Target, a bacterial cupin domain-containing protein: MYVKPDIQTFQCKDDGKIPNNGRFPIIVYKQVFTNTPSEIEPAFNRHGWTNSWVNGIFDYHHYHTNTHEVLGVRSGDAVVQIGGEQGERLEIQTGDVIVLPAGTGHKRLSQSPDFSVVGAYPNGQSPNLKKGDTGSRAQSLSEIKQVPAAETDPVFGERGPLLDYWKDCKEDGCD

Starting design, a 74-residue minibinder: QSREHLTPREREALRRFSQLINHAAHGQKVDPEILEEGLEVVRARDKAAGRELLEDRGEHLSPEVRRALEAAVQ

Backbone model:
């Protein structure tokens, strides 16, 4: 019997400062690499999520308007806040994976001393950096809306649950 | 505005440079050949691309890399 992955999803609303993504949910894959954390980066890259790095998560709220992001916990554990200052607080640990749709605010609240993540992007996109400045909000909303659903699941590839959760049914042209 | 003045080689050099700056901003070591080629394209062909990278990543770059990029966009 194969162990089925524990996958959780949730949506964060635009809070007026952090836009978040009204089309695609955040996807959390619990403990999918617990025994194989060294395989996280190769798995992301094999599935077309590239331009990868290994480091921490910034300790201030930020988001990317031009790309989605996947983070895989390579070592240690952390508490992260997703979706703005009133958003969800998640406890994450080695082997967890989080997919953040474009516009999703994120901030590290606390971490173990050895905490690290692999970050990666669909098609190796280079992320921009936004902090909630009001001067660029209209442009940020437009950019986020234009980022298409990813073509692959970073953990499971062409047939993964991201593809089911990220069906684009909220805009004209959706089936 | 558009990148129509750049050759395909120069566009690829900027793409690799943008990824290198992302890695540098995350504390990773950088390939010096990619760094120098990208700085040259920014300096000679597309200073606006360099200014965007400084805006997005500058506060996370080492002082050495940040100063090199600042000089290239002068």
């Amino acid at each position: 019997m194969y162990v089925k992955p524990d996958i959780q999803t949730f949506q964060c609303k635009d809070d007026g400062k952090i836009p978040n993504n009204g089309r695609f949910p955040i996807i959390v894959y619990k403990q999918v690499f617990t025994n194989t954390p060294s395989e996280i980066e190769p798995a992301f890259n094999r599935h077309g999520w590239t331009n990868s790095w290994v480091n921490g998560i910034f300790d201030y709220h930020h988001y990317h308007t031009n790309t989605h992001e996947v983070l895989g916990v390579r070592s240690g554990d952390a508490v992260v806040q997703i979706g703005g200052e009133q958003g969800e607080r998640l406890e994450i640990q080695t082997g967890d994976v989080i997919v953040l749709p474009a516009g999703t605010g994120h901030k590290r609240l606390s971490q173990s001393p050895d905490f690290s993540v692999v970050g990666a992007y669909p098609n190796g996109q280079s992320p921009n950096l936004k902090k909630g400045d009001t001067g660029s909000r209209a442009q940020s909303l437009s950019e986020i809306k234009q980022v298409p659903a990813a073509e692959t699941d970073p953990v499971f590839g062409e047939r993964g649950p991201l593809l089911d959760y990220w069906k684009d049914c909220k805009e004209d042209g959706c089936d | 505005q558009s990148r129509e003045h750049l050759t395909p080689r120069e566009r690829e050099a900027l793409r690799r440079f943008s990824q290198l700056i992302n890695h540098a901003a995350h504390g990773q070591k950088v390939d010096p050949e990619i760094l120098e080629e990208g700085l040259e394209v920014v300096r000679a062909r597309d200073k606006a691309a360099g200014r965007e990278l400084l805006e997005d990543r500058g506060e996370h770059l080492s002082p050495e890399v940040r100063r090199a990029l600042e000089a290239a966009v002068q």

The site on the target combines a stretch of strand, W53, V54 and N55, with the loop residues N51, S52, F58, Y60, H64, Y121, G124, S126 to L129, and K131. It offers aromatic rings for packing, along with polar side chains and backbone groups for hydrogen bonding. Every structure and binding outcome described here comes from computation rather than experiment.

The first step, H5N/L35F/R57W, is predicted to improve binding greatly and becomes the baseline. The starting design cannot be placed on the target with confidence. Now W57, in helix 3, lies against target F58, P127, N128 and L129 and hydrogen-bonds to the P127 backbone. An indole suits such a patch, offering a broad nonpolar face and an NH donor. Binder N5, in a loop, and F35, in helix 2, make no consistent target contact. That makes W57 the likeliest contributor, though the edits are not tested separately.

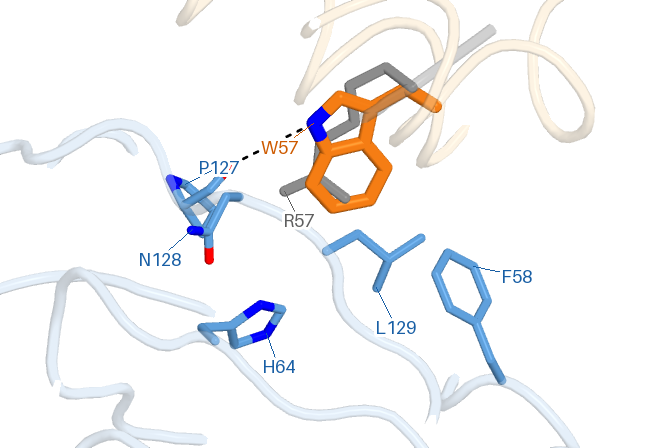
R57W beside target F58, H64 and P127 to L129, with the old side chain gray, the new one orange and target residues blue. These views use one predicted model apiece and draw its polar contacts as dashes; the text goes by what most predictions agree on, which may be fewer bonds.

With H23Q, in helix 1, the modelled interface improves, and the edit is carried forward. The histidine packs against target N51 and W53 and hydrogen-bonds to N51 and the backbone of N51 and S52. Glutamine keeps only the S52 backbone bond. Nearby, binder N22 gains a hydrogen bond to target N51, while binder H26 stops packing against target N55. Position 23 itself does less, so the benefit may come from freeing N51 for a neighbor.

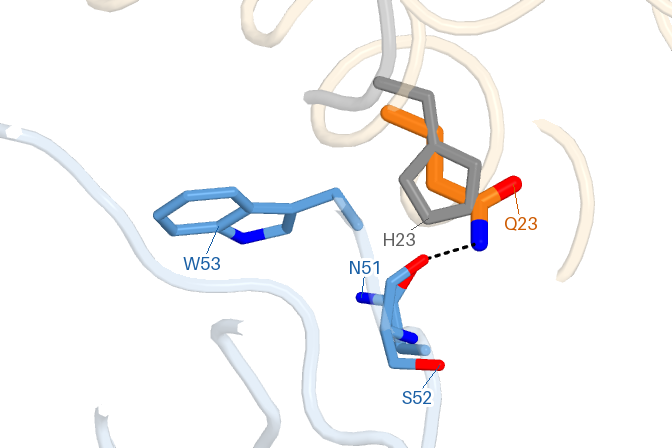
H23Q with target N51, S52 and W53.

H26L/W57V/H60F ranks far lower than the baseline and is dropped. No reliable binding mode remains. In the baseline, H26 in helix 1 rests against target W53 and F58, while H60 in helix 3 meets target F58 and Y60 and hydrogen-bonds to the latter. Phenylalanine cannot make that bond, leucine lacks the flat ring, and valine covers much less surface than W57. Any of these could account for the loss.

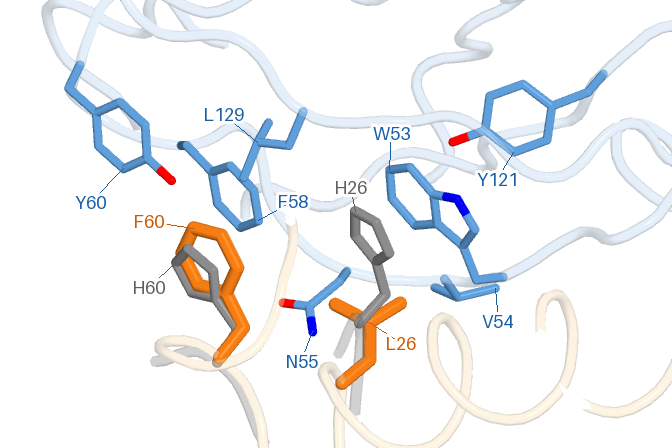
H26L and H60F overlaid on the baseline pose, near target W53, N55, F58 and Y60.

N22D/H26N/E59W is predicted to impair binding severely, leaving the binder's placement uncertain. Aspartate puts a charge where N22, in helix 1, bonds to target N51 and lies against P127. Asparagine replaces the H26 ring, and tryptophan removes the salt bridge from E59, in helix 3, to target K131. Their effects cannot be separated, and the baseline stays.

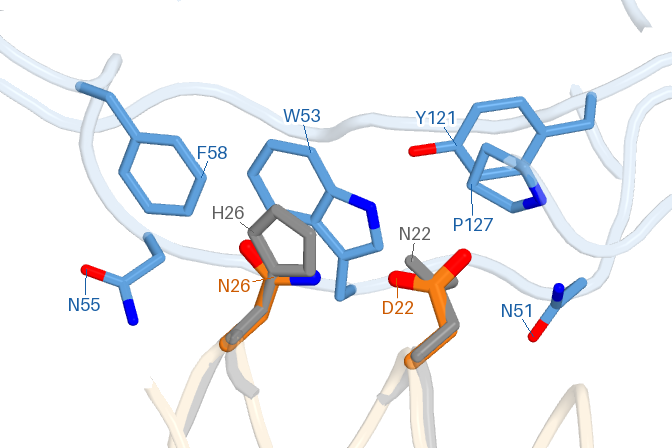
H26N and N22D mapped onto the baseline pose, with target N51, W53, F58 and P127.

Q19H/Q23P/G27N ranks far lower, again without a dependable pose. Baseline Q19, in helix 1, packs against target N51, hydrogen-bonds to the G124 backbone, and uses its own backbone to bond to S126. Histidine may not reproduce that geometry. Proline cannot make the Q23 bond to target S52 and tends to disrupt helices, while G27N adds a side chain to a binder loop that skims target N55.

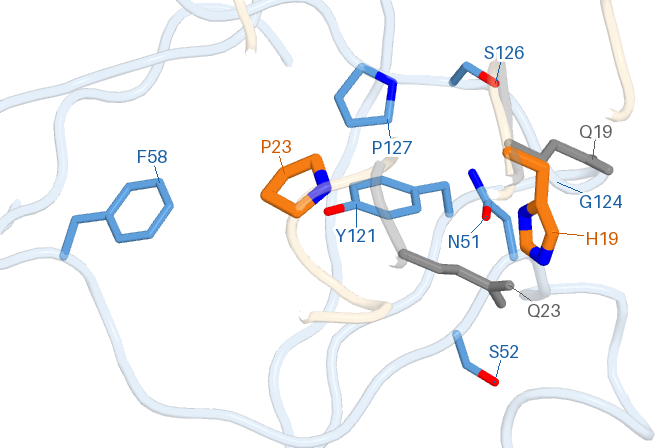
Q19H and Q23P placed on the baseline pose, among target N51, S52, G124 and S126.

On its own, Q19L is predicted to impair binding. Leucine packs against target N51 and S126, but the hydrogen bonds from position 19 disappear. New bonds from binder S18 to target S126 and from binder Q23 to the target N51 backbone do not compensate. This polar patch seems to prefer the glutamine amide to a hydrocarbon.

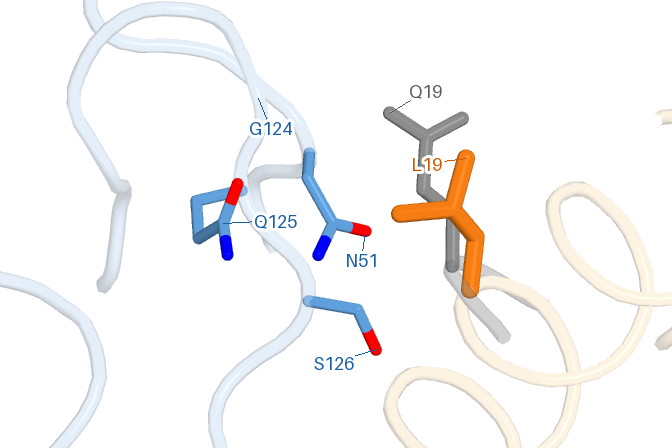
Q19L next to target N51 and G124 to S126.

The modelled interface deteriorates with R15H/Q28M/E59K. Position 15, in helix 1, only grazes the target before and after. In the binder loop, methionine preserves the packing of Q28 against target W53 but loses its bond to the V54 backbone. K59 leans on target Y60 while bringing a positive charge close to K131, in place of the salt bridge. Binder N22 also loses its bond to target N51. Lost hydrogen bonds and charge repulsion are both plausible causes.

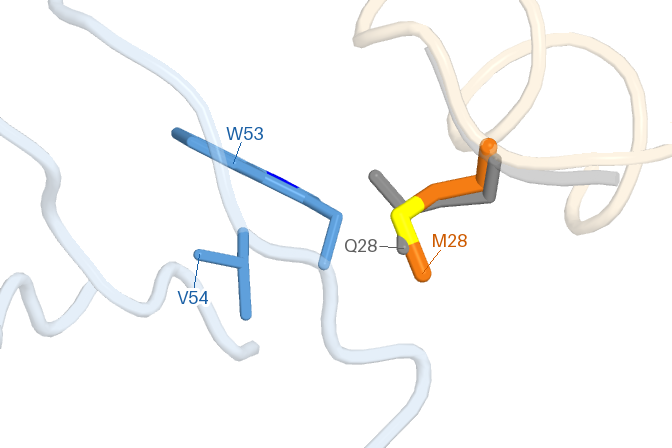
Q28M with target W53 and V54.

The single edit G27I ranks far below the baseline. Glycine only brushes target N55, and isoleucine does little more at V54 and N55. The larger change is next door, where binder Q28 loses both its packing against target W53 and its V54 backbone bond. The bond from binder N22 to target N51 goes too, and a new salt bridge from binder D56 to target K130 does not make up for it. Glycine probably permits a loop shape that a bulky, beta-branched residue resists.

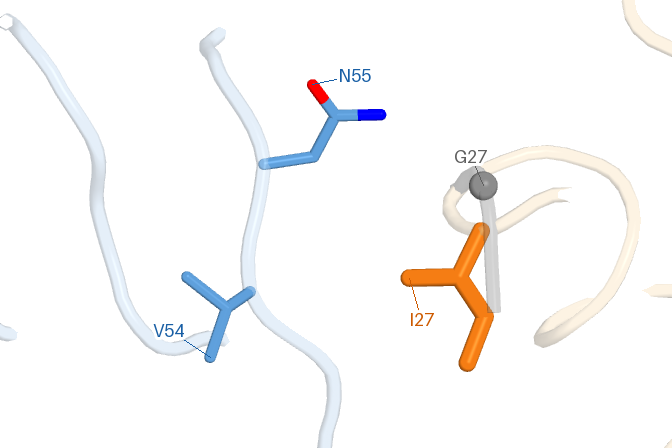
G27I beside target V54 and N55.

Q19N/E59N/H60M makes the modelled interface deteriorate sharply. The shorter N19 still reaches target N51 and G124, but its backbone no longer bonds to S126. N59 has no lasting contact, and M60 keeps target F58 while losing Y60. Binder N22 again gives up its bond to target N51. Several modest losses may be adding up.

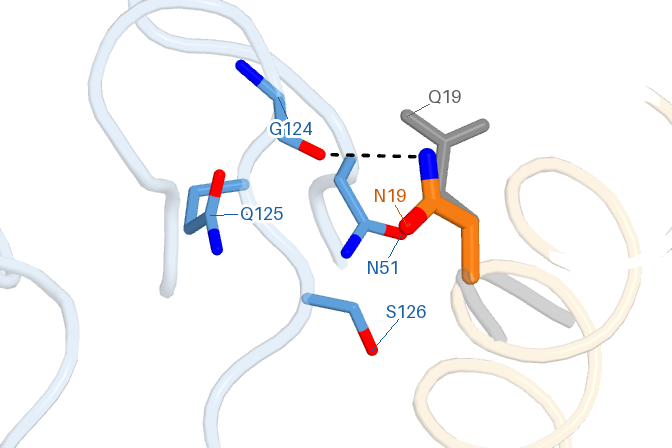
Q19N with target N51 and G124 to S126.

E59S leaves predicted binding about the same, so the baseline keeps E59. Serine loses the salt bridge to target K131 and finds no stable replacement. That bridge apparently adds little, as is common for charge pairs that compete with water. Its loss alone is therefore unlikely to explain the earlier drops.

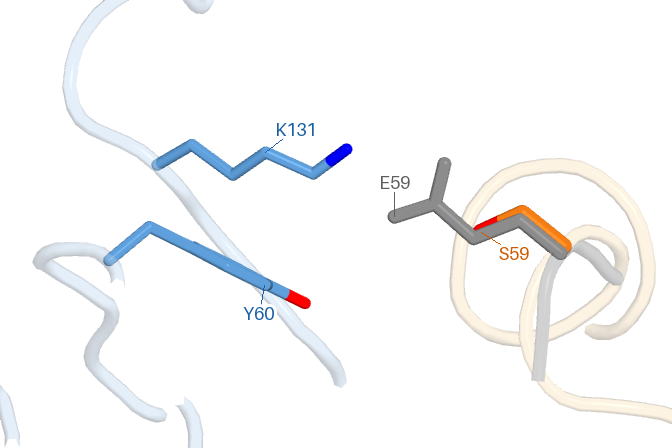
E59S near target Y60 and K131.

Q19R/Q23R/H60Y is predicted to impair binding greatly. The edited residues' contacts do not explain this: both arginines retain the old interactions and add others, and the new tyrosine still packs against target F58 and bonds to target Y60. Elsewhere, binder N22 loses its bond to target N51 and binder H26 comes off target F58, suggesting that the larger side chains disturb their neighbors' fit.

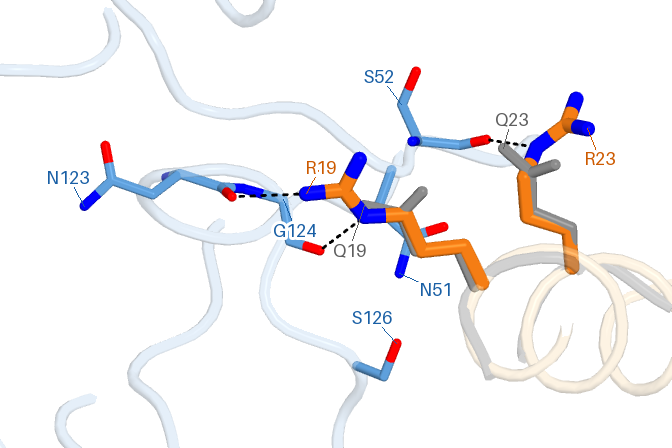
Q19R and Q23R with target N51, S52, N123, G124 and S126.

E59H ranks about level with the baseline and is not adopted. Histidine trades the salt bridge for glancing contact with target Y60, L129 and K131. Like serine, it suggests that position 59 does not need a negative charge.

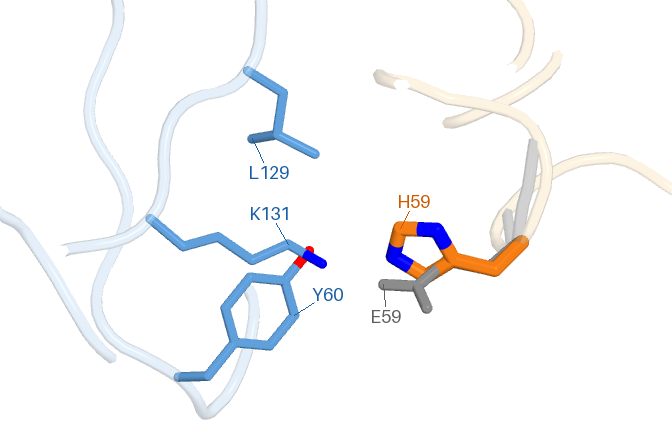
E59H beside target Y60, L129 and K131.

With S18H/G27S/Q28M, the modelled interface deteriorates badly. Position 18, in helix 1, stays at the fringe of target S126, as position 27 does at target N55. M28 again keeps target W53 without the V54 backbone bond, and binder N22 loses its bond to target N51. This fits a sensitive G27 and Q28 loop, although S18H may share responsibility.

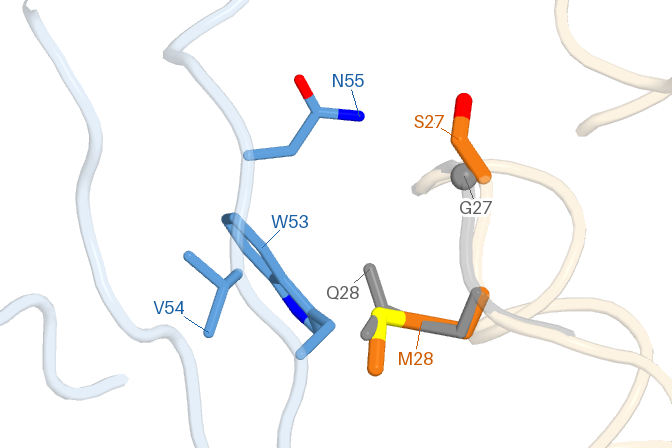
Q28M and G27S along target W53, V54 and N55.

N22Q/Q28G/W57Q ranks far lower, and no trustworthy complex emerges. N22Q lengthens the side chain that bonds to target N51, Q28G deletes the one lying on target W53, and W57Q removes the indole from target F58 and P127 to L129. Altering separate parts of the interface together probably leaves too little to position the binder.

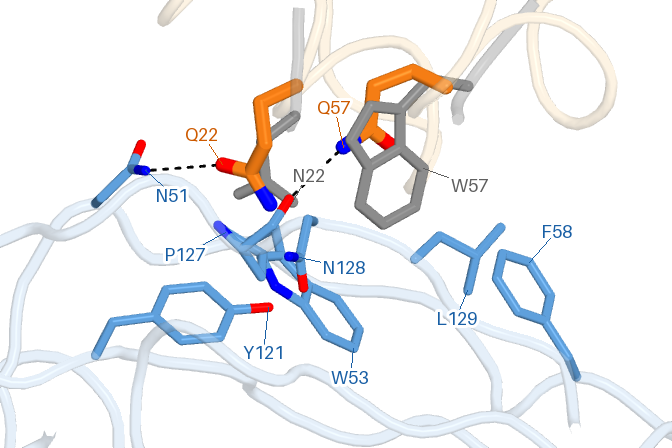
N22Q and W57Q superimposed on the baseline pose, with target N51, F58 and P127 to L129.

R15Y/D56L/H60N is predicted to impair binding heavily, with no well-defined docking position. R15 is peripheral in the baseline, but D56, in helix 3, sits against target N128 and L129. Leucine changes the shape and polarity there, and asparagine may be too small to replace H60 against target F58 and Y60. No single cause can be assigned.

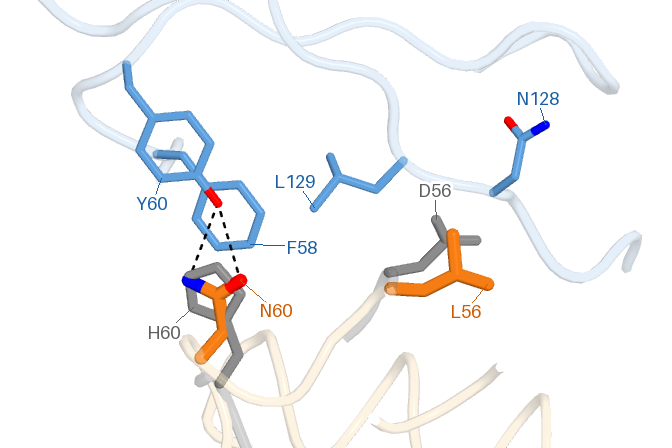
H60N and D56L set onto the baseline pose, near target F58, Y60, N128 and L129.

R15N/Q23N/H60I ranks far below the baseline. N15 remains marginal at target S126. The shorter N23 bonds to target N51 instead of the S52 backbone, and binder N22 loses its own N51 bond, possibly through competition. I60 holds target F58 but not Y60, as methionine does, so either helix could be the source of the drop.

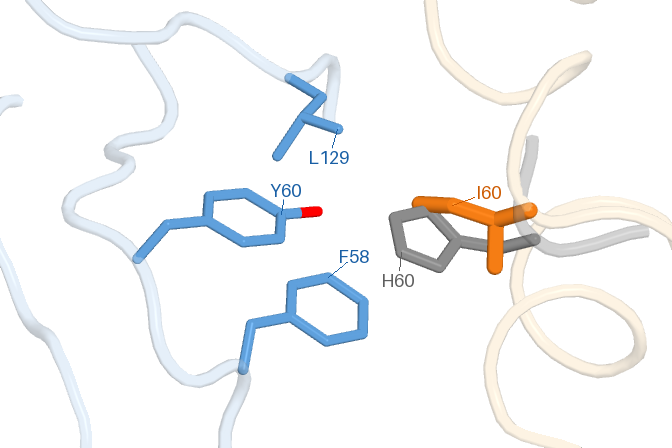
H60I with target F58, Y60 and L129.

The best design overall carries H5N/H23Q/L35F/R57W. It ranks far higher than the start, and its interface is predicted with confidence.

Final sequence: QSRENLTPREREALRRFSQLINQAAHGQKVDPEIFEEGLEVVRARDKAAGRELLEDWGEHLSPEVRRALEAAVQ

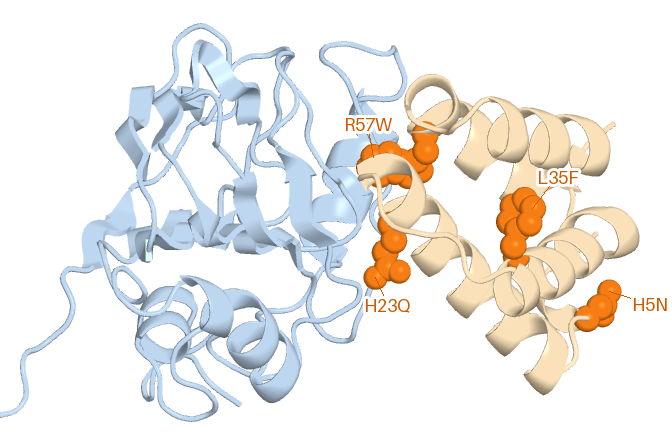
The whole final complex, with the target pale blue, the binder pale orange and side chains that differ from the start as orange spheres.

Against this target, the predictions favor aromatic packing from helix 3 and well-placed polar groups from helix 1 and the following loop. In helix 3, that means tryptophan at 57 for target F58 and P127 to L129, with D56 alongside, and histidine at 60 for target F58 and Y60. In helix 1, they favor Q19 for the target G124 backbone, N22 for target N51, Q23 for the target S52 backbone, and the H26 ring for target W53 and F58. The loop does best with glycine at 27 and glutamine at 28, which reaches target W53 and V54. Single edits support the choices at 19, 23 and 27, while the rest are inferred from contacts and combined edits.

Binder position 59 tolerates serine or histidine despite losing its salt bridge. The predictions argue against leucine at 19, bulk at 27, and combinations that remove the rings at 26, 57 or 60 or resize the helix 1 amides. The bond from binder N22 to target N51 is worth watching too, since many lower-ranked variants lose it even when N22 itself is unchanged.